# Side-chain replacements in a minibinder against a CENP-V/GFA domain

The surface covered by this 69-residue helical minibinder belongs to a CENP-V/GFA domain-containing protein from Burkholderiales. Its strands present valines, a tryptophan and an isoleucine alongside small polar and acidic residues. Its loops add aromatic rings, prolines, an arginine-leucine pair and further negative charge.

Target: MTRAAPTTFSIRCYCSAVSLQADAPPTSVVHCHCGQCRRLSGAAFTTWVSFPRAALATGSHEALSAFRATPNVRRHFCRICGCHVFSEDARLPTILGVPAGALGDGSPELRPSAHYFVDHRAAWHALGDELPRFGGESGVEPSAASRNSR

Starting binder: MSKAVRKWYDYIHFPVFLSAADPEMFRETLKDFYEEFLKENDLSDEEREKVYEKYLIFLEVQVKYLESQ

This is the structural model for those sequences.
């Protein structure tokens, strides 16, 4: 018997007062090194896992609260334990972004595709993979160093 | 970097990472953002030309990347 790949993503805060499940694979998995992502997460970068909203089923959500990070972006977190659970952008109503740390144990393996805003990355963190790197003024321009140097 | 180009990058900063991996959806989304950005900002002809150039570069690079996946 081969190991069956899980098809459901469990999403929850630290204390489990907030939960969701996704029954479809993510449409995007990327690492963002921008200053906002670093400051709001308190980490070297945020790994964003994007799901179609239609693929999500809400579990417990009474403890959800929201912070308006920009005029269009809301960051949803558990008001009990503080854990970021997902974000949404009003301009993209069919997509939710989940920080990879909110995925439960046993969720399917993630396949990150790229680093964005790489020129803003934390000086104390070294990247150890060969994923494409995007940076420059926009944060999304191909990194010449990443593509050309080994 | 001009103020207009900085405003454009700030405007699109978050949503492009949450787009689906579909090149067509990305193309349509970025076009809608660009058109809305122009509507919300009264740019000079020079400013509009600079922002358009950055929009096209970003579009071309990301669409090619997504199509290669």

All structures and effects on binding described here came from calculation, not experiment. Each mutant was made from the current lead, initially the starting binder, and compared with it.

## Phe17Asn

Phe17, in binder helix 2, lay against the target's Val30, Cys32, Tyr116, Phe117 and Val140. With asparagine there, computed binding went down, and the replacement was dropped. The mutant could not be placed reliably on the target, but a small amide was probably a poor substitute for a ring on so nonpolar a patch.

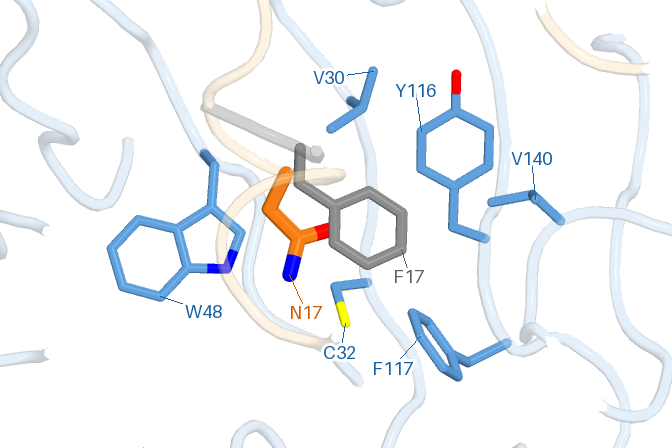
Phe17Asn, with the old side chain in gray, the new one in orange, and target Val30, Cys32, Trp48, Tyr116, Phe117 and Val140 in blue. Throughout, dashed lines are the polar contacts of just the one model drawn; a bond that most other predictions lack is treated as absent in the text.

## Tyr65His

In helix 4, Tyr65 hydrogen-bonded to the backbone of target Ser113 and rested on Pro132 and Phe134. The histidine mutant was more likely to bind, by the model, and became the current lead. His65 kept Pro132 and Phe134 without the hydrogen bond, while binder Pro15 lost target Leu92. A smaller ring apparently sufficed, though these contacts did not explain the gain.

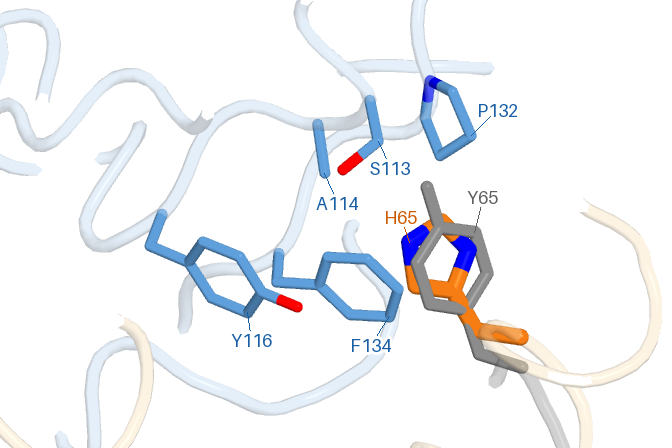
Tyr65His with target Ser113, Pro132 and Phe134.

## Ala20Leu

The binder's loop residue Ala20 only grazed target Thr27 and Ser28. Leucine was predicted to be tolerated, without benefit, so alanine stayed. The longer side chain merely brushed Ser28, suggesting that its extra carbons found little to cover.

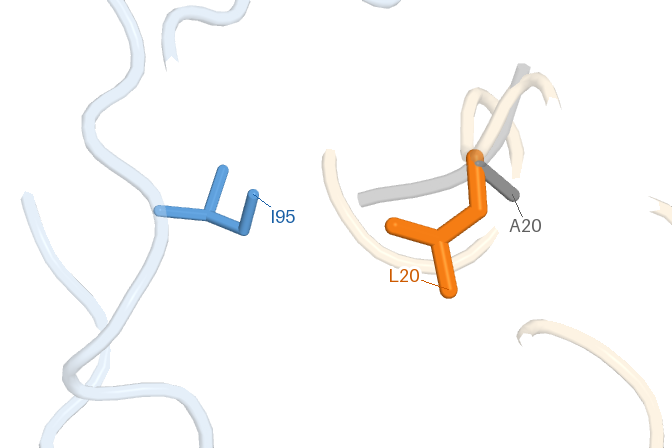
Ala20Leu with target Ile95.

## Gln62Val

Gln62, in helix 4, leaned on target Tyr116 and hydrogen-bonded to it. Valine was expected to reduce affinity and was not kept. It met target Val140 instead, and the binder shifted, gaining contacts with Glu137, Ser138 and Glu141 but losing those with Pro132 and Pro142. Valine's side chain cannot hydrogen-bond, which likely cost an anchor for this helix.

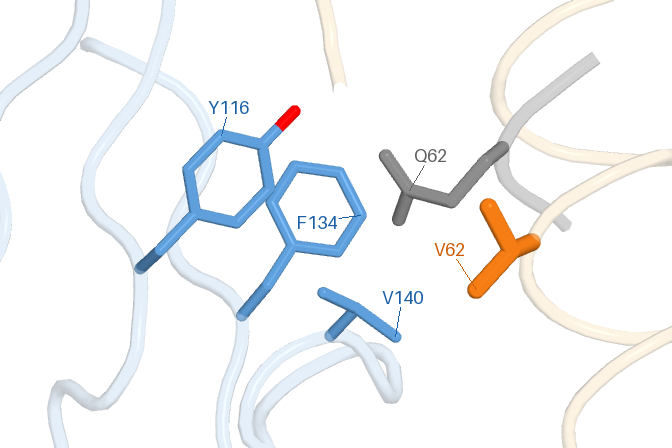
Gln62Val near target Tyr116, Phe134 and Val140.

## Phe17Asp

In the current lead, binder Phe17 was modelled with a backbone hydrogen bond to target Ser28. Aspartate was predicted to be damaging, and phenylalanine remained. The backbone bond survived, pointing to the side chain as the cause. Together with the asparagine mutant, this suggested that short polar groups did not suit the position.

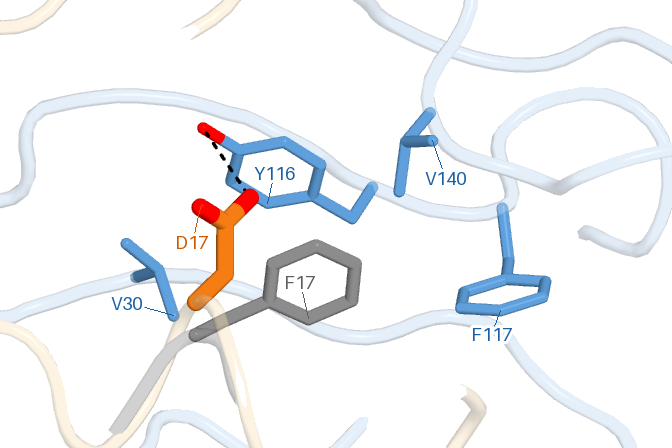
Phe17Asp with target Val30, Tyr116, Phe117 and Val140.

## Gln62Met

Methionine replaced binder Gln62, the hydrogen-bond partner and close neighbor of target Tyr116. Computed binding fell sharply, and the mutant was set aside. Met62 lay on target Val140 in an altered pose; binder Val16 reached Val30, but His13 lost target Phe117 and His65 lost target Phe134. Since methionine is about as long as glutamine, the amide seemed to matter more than reach.

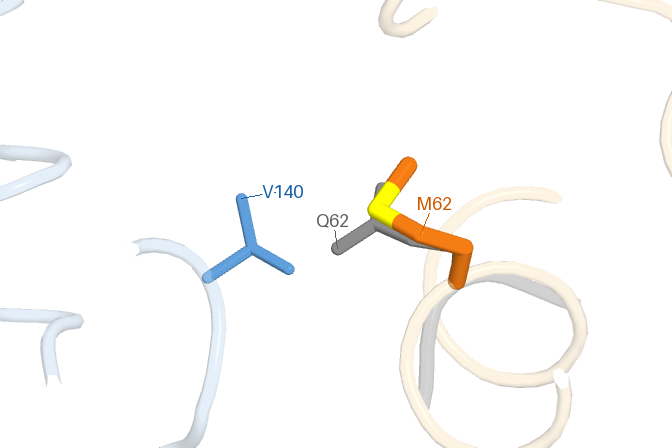
Gln62Met near target Val140, with the old binder superposed on the new pose.

## Met1Arg

At the binder's N-terminus, Met1 touched target Glu137. Arginine left predicted affinity about the same and was not adopted. Despite its opposite charge, it hardly engaged Glu137, which binder Tyr9 now contacted. An exposed chain end may be too mobile to hold a salt bridge.

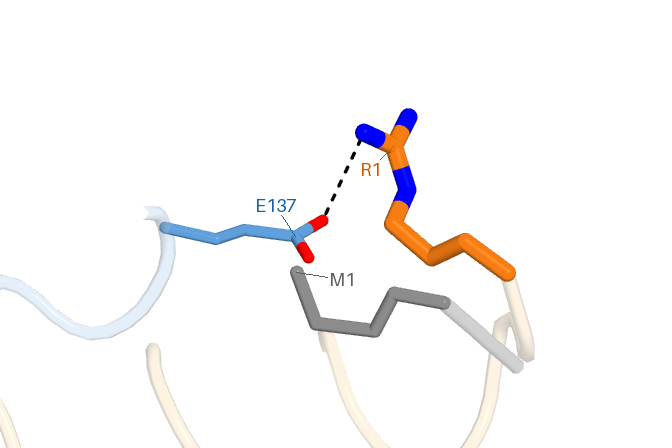
Met1Arg with target Glu137.

## Val16Leu

Val16, in helix 2, had no consistent partner on the target. The leucine mutant was about as likely to bind, by the model, so valine stayed. Leu16 did reach target Glu88, Leu96 and Gly97, showing that added contact need not improve a prediction.

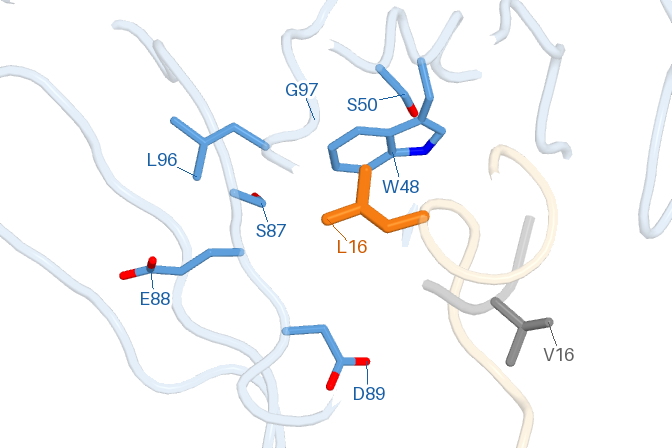
Val16Leu with target Glu88, Leu96 and Gly97, the old binder overlaid on the new pose.

## His13Leu

From the loop before helix 2, His13 contacted target Cys34 and Phe117. Computed binding held level with leucine, and the lead was unchanged. Leu13 retained only Phe117, while binder Tyr9 picked up target Val140, so the losses and gains may have balanced.

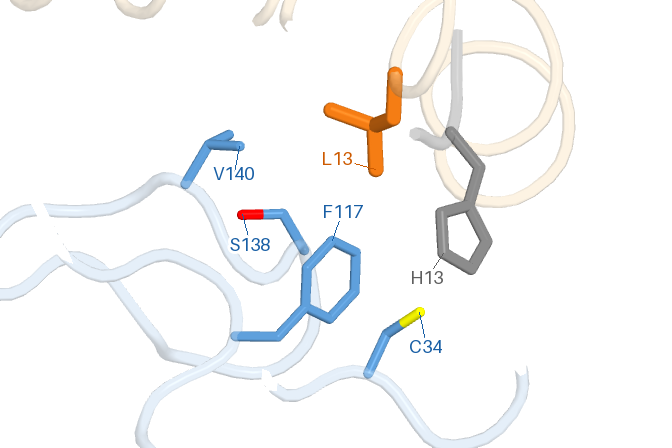
His13Leu with target Cys34, Phe117, Ser138 and Val140.

## Phe14Asp

Phe14, in the same binder loop, sat against Trp48 on a target strand. Aspartate was predicted to be tolerated but was not carried forward. It lost Trp48 and only skimmed Thr70 and Val73, which implied that the aromatic pairing had offered little net benefit.

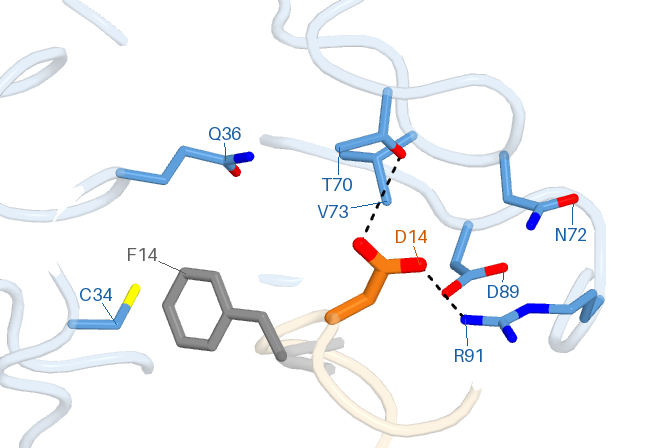
Phe14Asp with target Thr70, Val73, Asp89 and Arg91.

## Phe14Ala

Alanine removed the ring that binder Phe14 had laid on target Trp48. Expected affinity scarcely moved, and the lead stood. Ala14 made only glancing contact with target Asp89 and Arg91, further evidence that bulk was dispensable here.

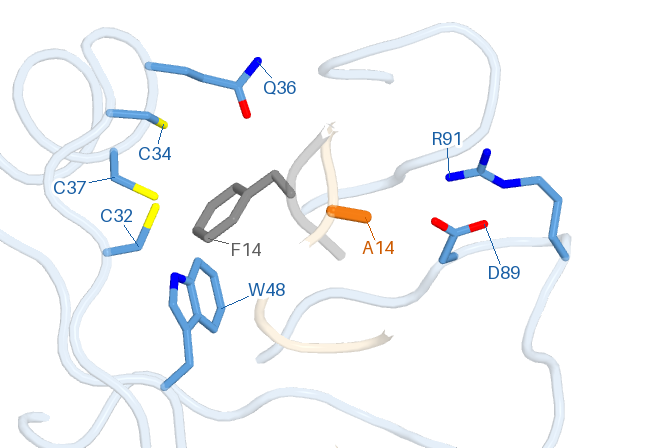
Phe14Ala with target Trp48, Asp89 and Arg91.

## Phe33Tyr

In helix 3, Phe33 rested on the target's loop residues Arg91 and Leu92. Tyrosine was predicted to be severely damaging and was rejected. It hydrogen-bonded to Arg91 and still lay against it, but lost Leu92. Accommodating the hydroxyl may have displaced the ring or stripped away water at a cost the new bond could not repay.

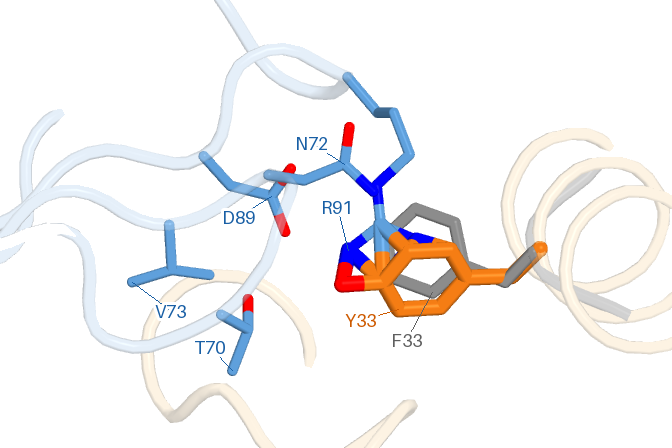
Phe33Tyr with target Asp89 and Arg91, the old binder superposed on the new pose.

## Tyr9Glu

Tyr9, in helix 1, lay against target Ser138. Glutamate made the design less likely to bind, by the model, so tyrosine was retained. Glu9 touched Ser138 and Glu137, while binder Met1 lost Glu137. Repulsion between the neighboring carboxylates of Glu9 and target Glu137 was the likely cause.

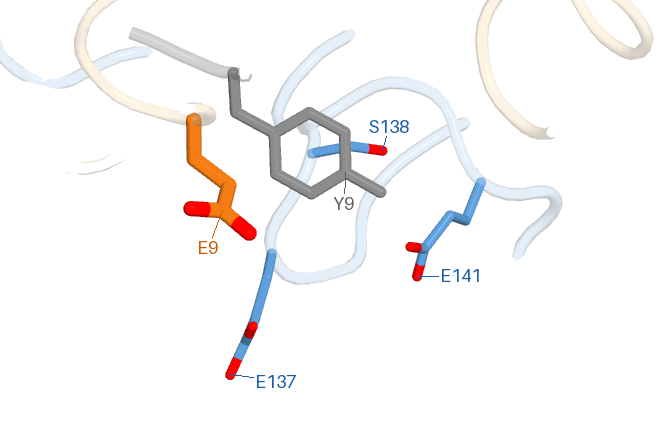
Tyr9Glu with target Glu137, Ser138 and Glu141.

## Ser19Leu

Ser19, at the end of helix 2, made faint contact with target Thr27 and Ser50. Leucine was expected to enhance affinity, and this mutant became the current lead. Leu19 met target Leu92 and formed a backbone hydrogen bond to Ser28, while binder Gln62 gained target Phe134. The larger nonpolar side chain probably buried surface that serine could not.

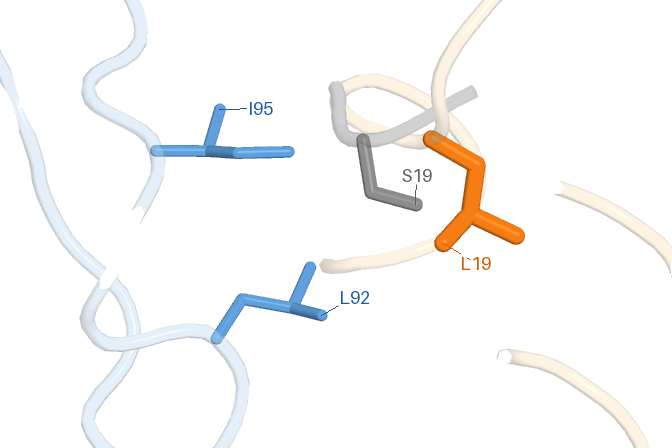
Ser19Leu with target Leu92 and Ile95.

## Ala20Ile

Binder Ala20, now next to Leu19, lightly touched target Thr27. Computed binding went down with isoleucine, which was discarded. Ile20 only brushed target Ser28, Val30 and Tyr116. Binder Tyr9 and Phe14 gained contacts, but Tyr11 and His13 lost some, and Leu19 lost its bond to Ser28. As leucine had been tolerated in an earlier lead, branching close to the backbone, or the new neighbor, may have mattered more than size.

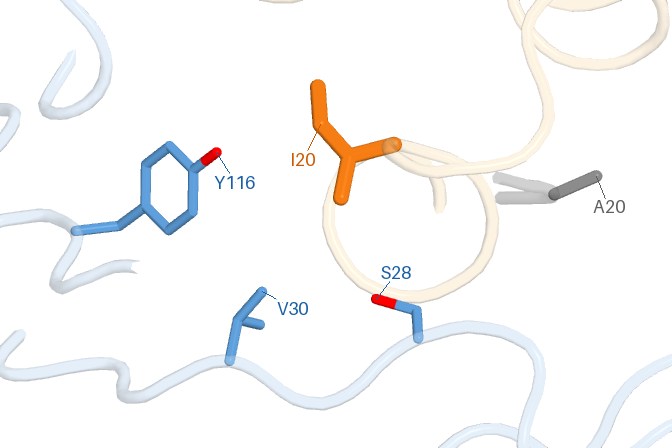
Ala20Ile with target Ser28, Val30 and Tyr116, the old binder overlaid on the new pose.

## Phe58Ile

Phe58, in helix 4, leaned on target Val140. Isoleucine was predicted to be advantageous and was carried forward. It touched both Ser138 and Val140, and binder Gln62 gained a hydrogen bond to the Val140 backbone while leaving Phe134. Elsewhere, backbone bonds to target Thr27 and Ser28 were lost. The smaller side chain perhaps let helix 4 settle better against the Val140 loop.

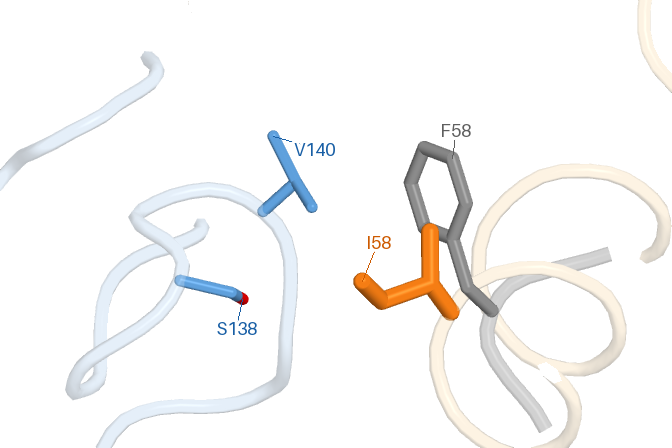
Phe58Ile with target Ser138 and Val140.

## Phe14Leu

In the current lead, binder Phe14 contacted target Trp48, Val73 and Asp89. Leucine made no clear difference to computed binding and was not kept. It only grazed target Arg91 and Phe117. The binder moved, taking Pro15 from target Arg91 and Leu92 to Val73, and Val16 from target Val140 to Val30 and Cys32. These neighbors may have compensated for the ring.

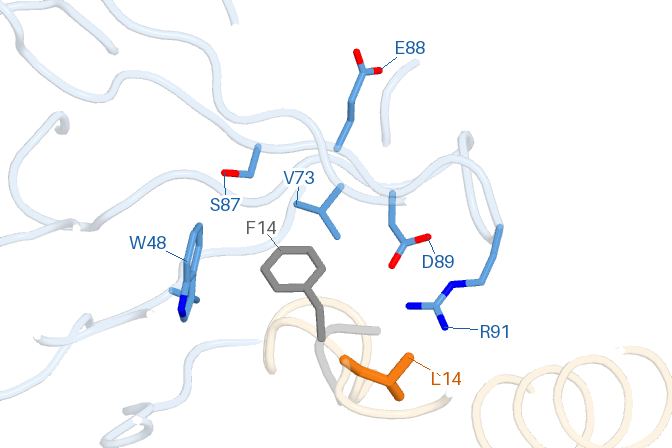
Phe14Leu with target Trp48, Val73, Asp89 and Arg91.

## Phe14Ser

Serine replaced the same binder ring, which lay on target Trp48, Val73 and Asp89. Computed binding went up, giving a new lead. Ser14 hydrogen-bonded to Asp89, and the binder repositioned: Pro15 left target Arg91 and Leu92 for Trp48 and Val73, while Val16 exchanged target Val140 for Glu88. Because alanine, aspartate and leucine had all been neutral, the gain plausibly came from the hydroxyl and the accompanying shift, rather than from ring removal alone.

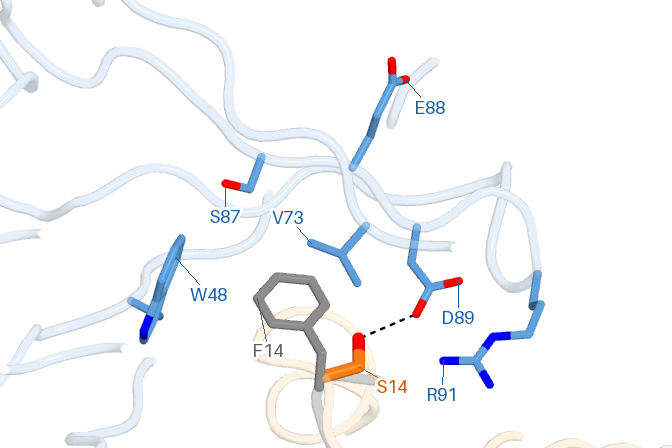
Phe14Ser with target Trp48, Val73, Glu88 and Asp89.

## Met25Val

Met25, in helix 3, was in marginal contact with target Leu92, Thr94 and Ile95. Valine was predicted to be tolerated, with no advantage, and methionine stayed. Val25 found no lasting partner, and binder Thr29 lost Leu92. The position seemed peripheral to the interface.

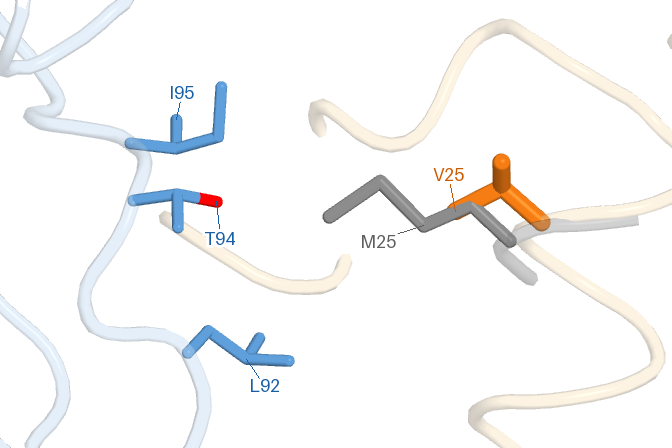
Met25Val with target Leu92, Thr94 and Ile95.

## Phe14Ser, Ser19Leu, Phe58Ile and Tyr65His together

The best design of the series carried these four replacements: MSKAVRKWYDYIHSPVFLLAADPEMFRETLKDFYEEFLKENDLSDEEREKVYEKYLIILEVQVKHLESQ

It was far more likely to bind than the starting binder, by the model, and its interface was predicted with confidence. Helix 2 now sat differently. Binder Phe17 lay on target Leu92, binder Leu18 met Cys32 and Tyr116, and binder Leu19 spread across Ser28, Val30, Trp48, Val49 and Ser50, with its backbone bond to Ser28 restored.

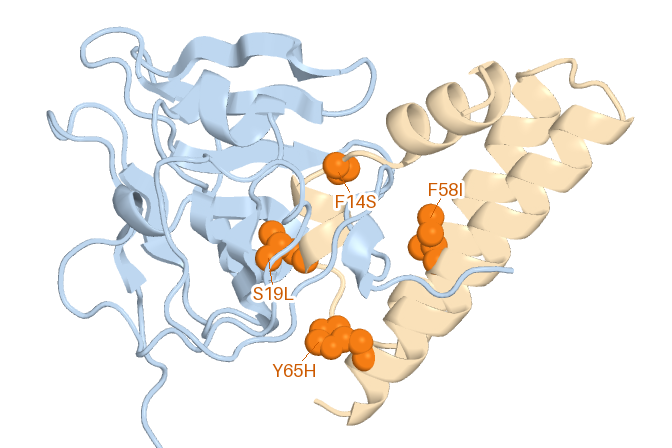
The final complex, with the target in pale blue, the binder in pale orange and the side chains that differ from the start as orange spheres.

## What this target wants from a binder

The predictions favored a nonpolar helix 2, with binder Pro15, Val16, Phe17, Leu18 and Leu19 covering the target's strands and adjoining loops. Just before it, position 14 did best with a small hydroxyl able to reach target Asp89. Around target Arg91, the model favored a plain phenyl ring at binder position 33, accompanied by a backbone hydrogen bond from Tyr11.

Along helix 4, the preferred residues were isoleucine at 58 against target Ser138 and Val140, glutamine at 62 bonding to Tyr116 and the Val140 backbone, and histidine at 65 against Pro132 and Phe134.

The predictions argued against short polar residues at binder position 17, nonpolar replacements at 62, tyrosine at 33, isoleucine at 20, and negative charge at 9 beside target Glu137. The replacements tried at 1, 13, 16 and 25 made little computed difference.